Client: The target is a bacterial YqgF/RNase H-like domain-containing protein: MSDNPKKWILAIDPGSDKVGFAVVNYDLSHGEMGIVYLAELHRMFKRLCEVPVETAPQAVVIGNGTAAAIVCRLYNALELELPVRFAEEKNTTYKARARYFADNPPTGFWRLVPIGLQLPARPVDDYAAWLIGEKYLVENKLVEPAQ

The starting nanobody is: EVQLVESGGGLVQPGGSLRLSCAASGRSISTAQLAWYRQAPGKGRELVAGITSDGSTHYADSVKGRFTISRDNAKNTLYLQMNSLRPEDTAVYYCAALWNYEDEGGLLDEKFMAYWGQGTLVTVSS

Predicted starting complex, target first:
């Protein structure tokens, strides 16, 4: 029935210092996620995008924030062939925090403190990138059920 | 390495015509978003015309009907045909490019452009 390999996109939460990235599959599950400094962004792009065509992402999807132009220019300077697309990033920081705590529930004393009074133990730019990728796939009607 | 080289600038009388060329090397322009910008003495740089990879064109209001942007993917060259030239068209004209961007809505802002030519001077004067 289906002979195509699993499709995915590389989603980016742009920033002038830290950049979130996520492998987002067409079934909306995520693969590798992470946060890289802008100075190391080129290494992440080459590692994930300079690969055989059958394993490459379908596109690089960049959140349409103020740092999107910087990230786009850096990607373009690497002369990689994958298309670049943009997606809205409204409310992704708020939703990323919620997903972080769903995956990383408070422990010990912190279970007694309401979630709204807590901060994540680390930046959540990777969760924001995952949400950006999901939004792109849903809005462009690209979601495919898991096999 | 990608390079953009403009040519065709010069001195022309008001009402005259001039054709600018931008030869690209190192990469095929077939998937590029391309644009002409200009900068008059003492002014900021402004968009003149742009053309997307799918062939859609965009023009500044000040040049609509007088200037025509085109591309020849086989020669890897961008053109700007300038007719009915006016003294206010005097400027250094720059070619700019961005590869692998697909946008249904049109041309990206100047800050996205990844490659720039050196510029060619156009002077419109008696």
């Amino acid at each position: 029935m289906s002979d195509n390999p699993k499709k995915w996109i590389l989603a980016i939460d742009p920033g002038s210092d830290k950049v979130g990235f996520a492998v987002v599959n067409y079934d909306l599950s995520h693969g590798e996620m992470g946060i890289v400094y802008l100075a190391e962004l080129h290494r992440m792009f080459k590692r994930l995008c300079e690969v055989p065509v059958e394993t490459a992402p379908q596109a690089v999807v960049i959140g349409n924030g103020t740092a999107a132009a910087i990230v786009c220019r850096l990607y373009n300077a690497l002369e990689l062939e994958l298309p670049v697309r943009f997606a809205e990033e409204k409310n992704t920081t708020y939703k990323a925090r919620a997903r972080y705590f769903a995956d990383n529930p408070p422990t010990g004393f912190w279970r007694l403190v309401p979630i709204g009074l807590q901060l994540p133990a680390r930046p959540v730019d990777d969760y924001a990138a995952w949400l950006i990728g999901e939004k792109y796939l849903v809005e462009n009607k690209l979601v495919e059920p898991a096999q | 390495e990608v390079q953009l080289v403009e040519s065709g600038g010069g001195l022309v009388q008001p009402g005259g015509s001039l054709r600018l060329s931008c030869a690209a090397s190192g990469r095929s322009i077939s998937t590029a978003q391309l644009a002409w910008y200009r900068q008059a003495p003492g002014k900021g740089r402004e968009l003149v015309a742009g053309i997307t990879s799918d062939g859609s064109t965009h023009y500044a209001d000040s040049v609509k009907g007088r200037f025509t942007i085109s591309r020849d993917n086989a020669k890897n060259t961008l053109y700007l045909q300038m007719n009915s030239l006016r003294p206010e068209d005097t400027a250094v004209y720059y070619c700019a490019a961005l590869w692998n961007y697909e946008d249904e809505g049109g041309l990206l802002d100047e800050k996205f452009m990844a490659y720039w030519g050196q510029g060619t001077l156009v002077t419109v004067s008696s």

Where do they meet?

Consultant: The binder's CDR3 and Arg27 of CDR1 face a target site comprising helical residues from Ala68 to Ala77, a loop from Glu79 to Pro83, and a strand from Val84 to Phe86. Numbering is sequential along each chain. All structures and effects on binding are computed, not measured.

Client: Is p.Tyr101Ser with p.Leu108Phe and p.Phe112Tyr predicted to improve or spoil binding?

Consultant: To spoil it, so the parent sequence, our best so far, stays. All three original CDR3 residues touch target Phe86. The variant cannot be placed reliably, and no single substitution can be blamed.

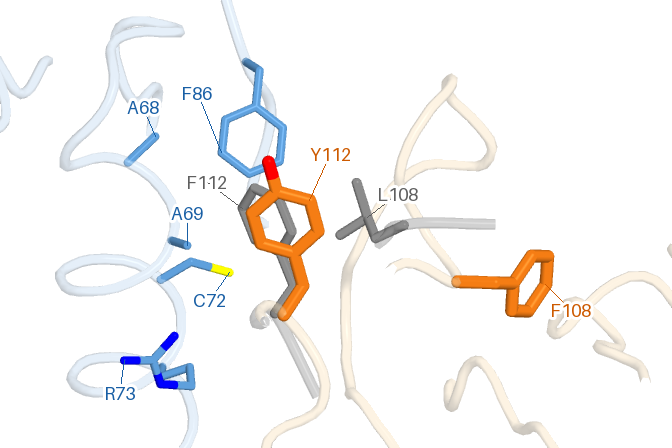
Substitutions p.Phe112Tyr and p.Leu108Phe are overlaid on the parent pose, old side chains gray and new orange, with target Ala69, Cys72 and Phe86 in blue. Here and below, any dashes link polar atoms that lie close in one sampled model; only those that persist from model to model count as bonds in the text.

Client: With p.Tyr101Val and p.Tyr115Phe, should we expect improvement?

Consultant: Yes, a large one, and this becomes the parent sequence. Val101 keeps target Phe86 and adds Val84, plausibly a better hydrophobic fit. Phe115 rests against target Asn76, replacing a hydrogen bond to its backbone. Binder Asn100 and Asp103 also gain contacts. Either substitution could be responsible.

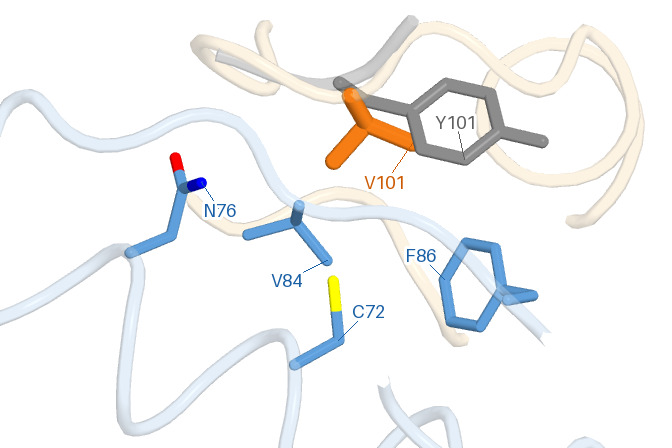
Substitution p.Tyr101Val is shown with target Val84 and Phe86.

Client: What's the predicted effect of p.Glu102Asp?

Consultant: Neutral, so Glu102 stays. The shorter acid still lies against target Arg85 and keeps their salt bridge.

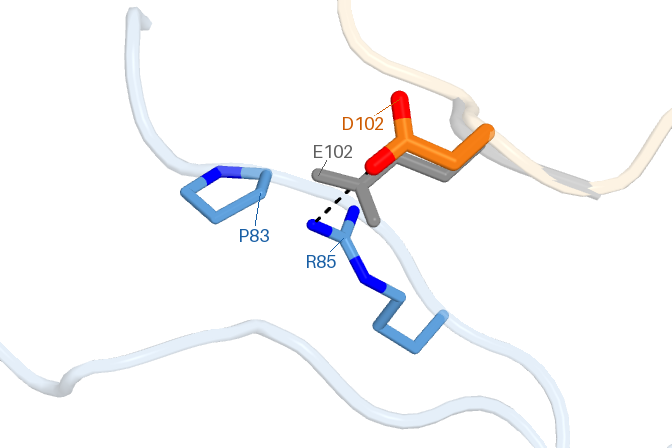
Substitution p.Glu102Asp is shown with target Pro83 and Arg85.

Client: Do p.Leu98Val, p.Trp99Phe and p.Phe112Tyr together help or harm predicted binding?

Consultant: They help, and all join the parent sequence. The smaller Val98 still touches target Asn76, and Phe99 retains the backbone hydrogen bond to it. Tyr112 keeps target Ala69, Cys72 and Phe86 but loses Ala68. These similar contacts don't explain the gain.

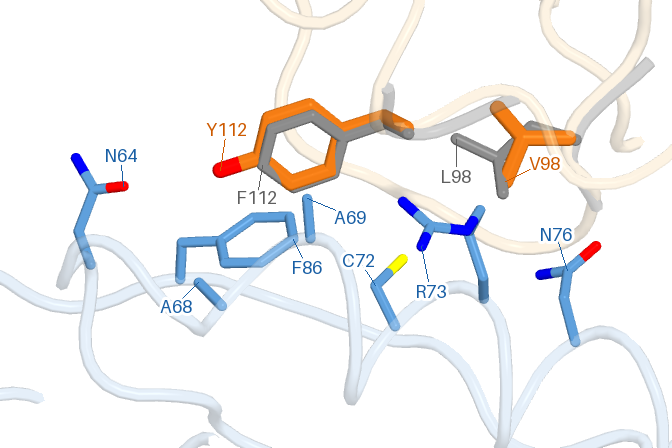
Substitutions p.Phe112Tyr and p.Leu98Val are shown with target Ala69, Cys72, Asn76 and Phe86.

Client: If we introduce p.Asn100Val, should the binder improve?

Consultant: No, expect a steep decline. Asn100 hydrogen-bonds to the target backbone at Leu80, Glu81 and Val84. Valine loses those bonds and instead touches Val84 and Phe86, while neighbouring contacts shift. The loop's backbone seems to need a polar partner.

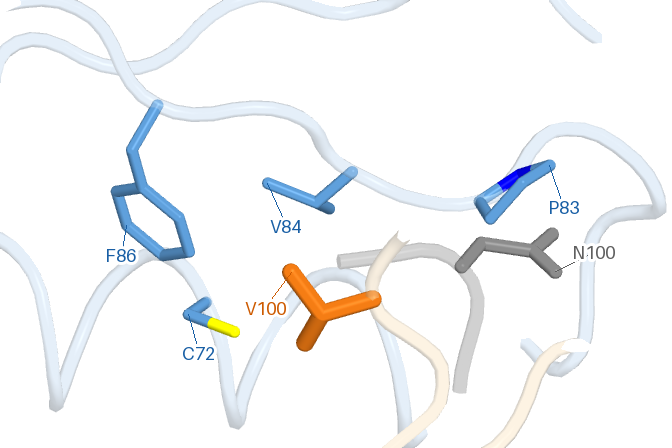
Substitution p.Asn100Val is shown near target Val84 and Phe86, with the parent overlaid on the new pose.

Client: What's the predicted effect of p.Phe99Leu, p.Leu107Val and p.Phe115Ile?

Consultant: Strongly negative. In the parent sequence, Phe99 and Phe115 engage target Asn76, and Leu107 touches target Phe86. Removing two rings and shortening leucine may weaken packing, but there is no dependable structure to confirm that.

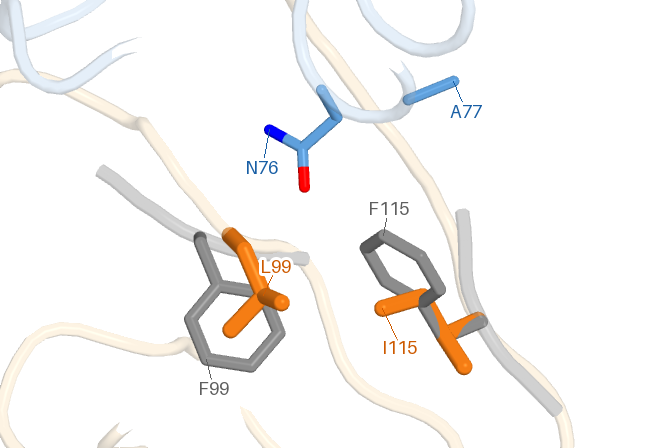
Substitutions p.Phe115Ile and p.Phe99Leu are overlaid on the parent pose near target Asn76 and Ala77.

Client: Does p.Val98Glu tend to improve or spoil modelled binding?

Consultant: It is predicted to spoil it badly. Val98 sits against target Asn76, where a longer, charged side chain may be hard to bury. The variant's own contacts are uncertain.

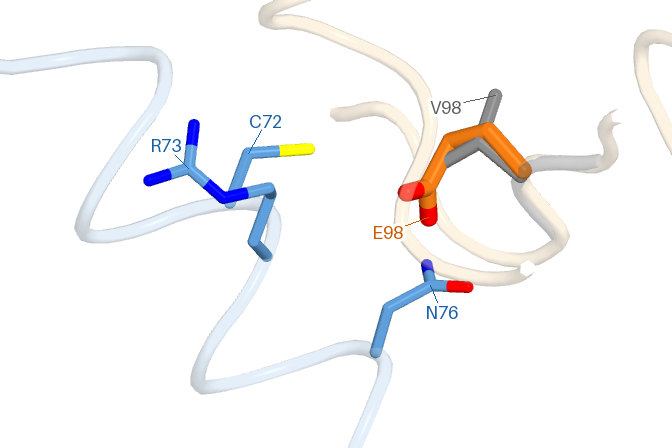
Substitution p.Val98Glu is overlaid on the parent pose near target Cys72, Arg73 and Asn76.

Client: Should we expect a gain from p.Arg27Ala, p.Asn100Asp and p.Phe115His?

Consultant: No, expect a large decline, with no trustworthy placement. Binder Arg27 and Asn100 ordinarily hydrogen-bond to the target loop, and Phe115 meets target Asn76. Removing a positive charge and adding a negative one may suit that acidic loop poorly, though the effects aren't separable.

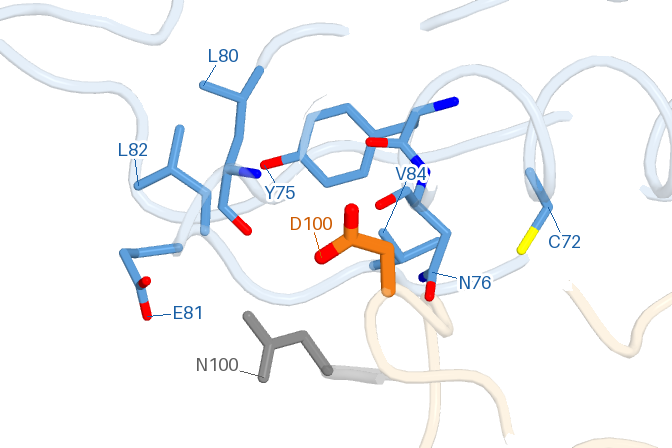
Substitution p.Asn100Asp is overlaid on the parent pose near target Leu80, Glu81 and Val84.

Client: And the computed effect of p.Arg27Tyr alone?

Consultant: Strongly negative. Arg27 lies against target Glu79 and hydrogen-bonds to the Leu80 backbone. Tyrosine yields no convincing complex, suggesting that arginine's charge or flexible reach matters.

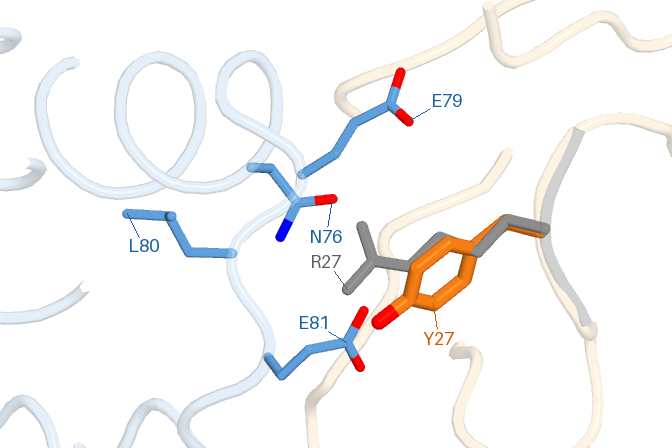
Substitution p.Arg27Tyr is overlaid on the parent pose near target Glu79, Leu80 and Glu81.

Client: Is p.Lys111Gln expected to strengthen or weaken binding?

Consultant: To strengthen it, and it enters the parent sequence. Both residues touch target Ala69 and hydrogen-bond through their backbone to target Arg73. Neutral glutamine may relieve repulsion from that arginine. Binder Glu104 also gains a salt bridge to target Arg85.

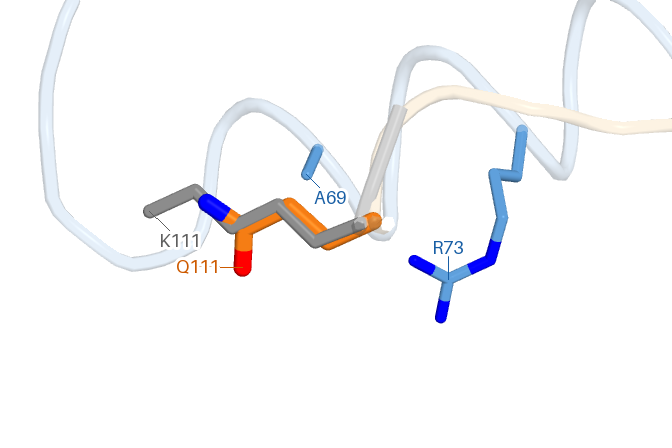
Substitution p.Lys111Gln is shown with target Ala69 and Arg73.

Client: If we introduce p.Phe99Thr, p.Glu102Gln and p.Ala114Tyr, should we expect improvement?

Consultant: No, expect a sharp decline. Thr99 adds a hydrogen bond to target Asn76, and Tyr114 extends beyond Asn76 to Arg73 and Ala77. But Gln102 loses the salt bridge to target Arg85, and binder Val98 and Asn100 lose contacts too. The additions apparently cannot compensate.

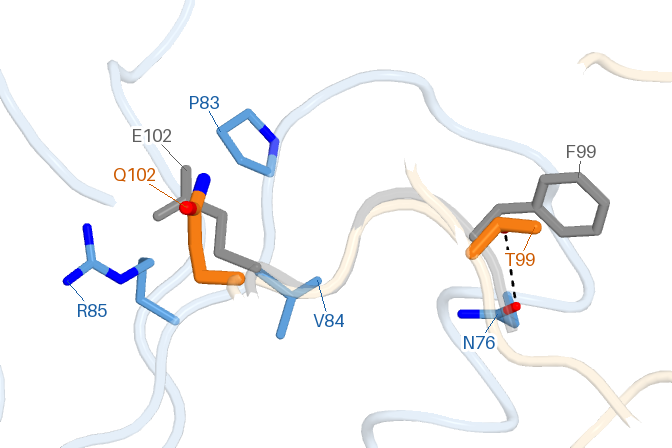
Substitutions p.Glu102Gln and p.Phe99Thr are shown with target Asn76 and Arg85.

Client: What's the predicted effect of p.Phe99Trp?

Consultant: Negative. The backbone hydrogen bond to target Asn76 survives, but binder Glu104 loses its bridge to target Arg85. The larger ring may act indirectly, by altering the shape of CDR3.

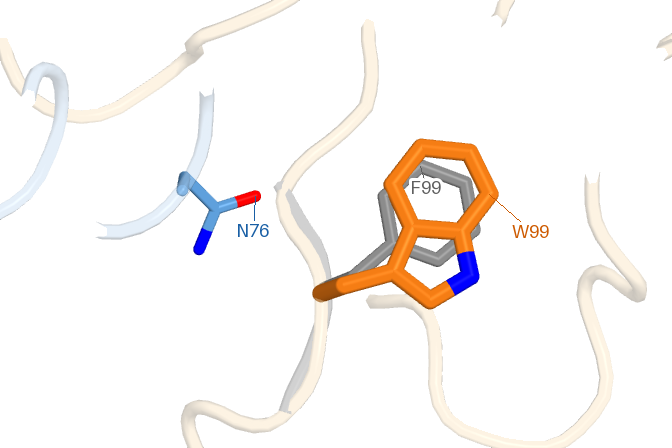
Substitution p.Phe99Trp is shown with target Asn76.

Client: Are p.Arg27His and p.Ala114Trp together predicted to improve or spoil binding?

Consultant: To spoil it severely, leaving no reliable arrangement. Histidine may not reach target Glu79 and Leu80 as arginine does, and tryptophan may crowd alanine's place against target Asn76. Either could contribute.

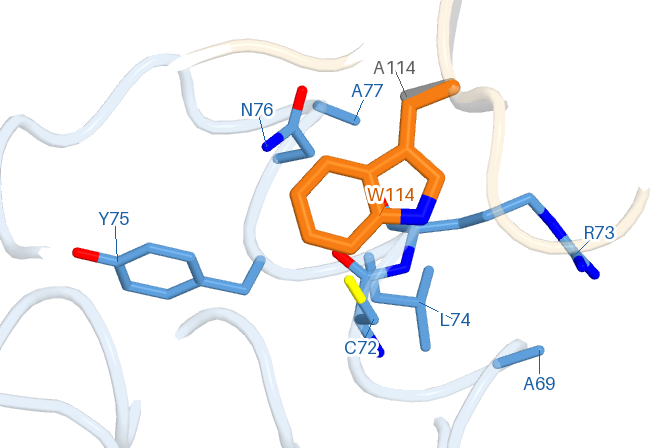
Substitution p.Ala114Trp is overlaid on the parent pose near target Arg73, Asn76 and Ala77.

Client: Should the binder improve with p.Phe99Asn and p.Glu102Gln?

Consultant: No, expect a large drop. Phe99 bonds to target Asn76 through its backbone, and Glu102 pairs with target Arg85. The new contacts are unresolved, but losing the ring, the charge or both could be the cause.

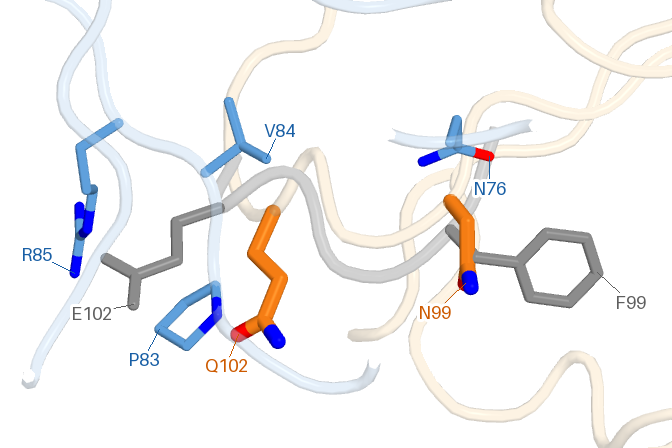
Substitutions p.Glu102Gln and p.Phe99Asn are overlaid on the parent pose near target Asn76 and Arg85.

Client: What's the modelled effect of p.Asn100Ile?

Consultant: Strongly negative. Isoleucine touches target Val84 but loses asparagine's hydrogen bonds, and binder Arg27 releases the target loop. As with valine, hydrophobic contact seems a poor replacement.

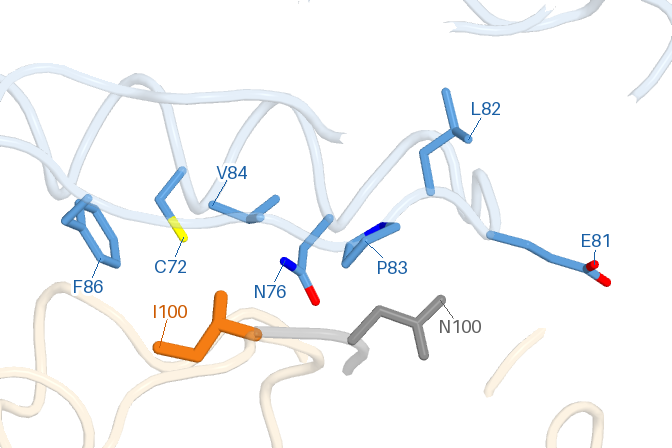
Substitution p.Asn100Ile is shown with target Glu81 and Val84.

Client: Which design ranks best overall?

Consultant: The one carrying p.Leu98Val, p.Trp99Phe, p.Tyr101Val, p.Lys111Gln, p.Phe112Tyr and p.Tyr115Phe. Its interface is confidently modelled, and it is predicted to bind far better than the start: EVQLVESGGGLVQPGGSLRLSCAASGRSISTAQLAWYRQAPGKGRELVAGITSDGSTHYADSVKGRFTISRDNAKNTLYLQMNSLRPEDTAVYYCAAVFNVEDEGGLLDEQYMAFWGQGTLVTVSS

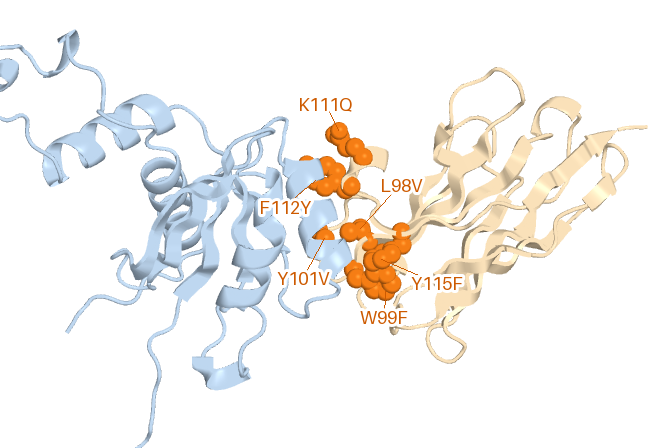
The final complex shows the target in pale blue and the binder in pale orange, with changed side chains as orange spheres.

Client: What does this target want from a binder?

Consultant: At the target's acidic loop, the predictions favor binder Arg27 and Asn100, which donate hydrogen bonds to its backbone. Along the strand, they favor hydrophobic Val101 against target Val84 and Phe86, and acids at binder positions 102 and 104 facing Arg85, with glutamate or aspartate serving at 102. Along the helix, they favor neutral Gln111 over lysine and Phe99 over tryptophan. Compact Val98 and aromatic Tyr112 and Phe115 fit too, although they, like Val101, appear as gains only in combinations.

The predictions argue against tyrosine at 27, glutamate at 98 and branched hydrophobic residues at 100. Bulk at 114, nonaromatic residues at 99 and an uncharged 102 also look risky, though that evidence comes only from combined substitutions.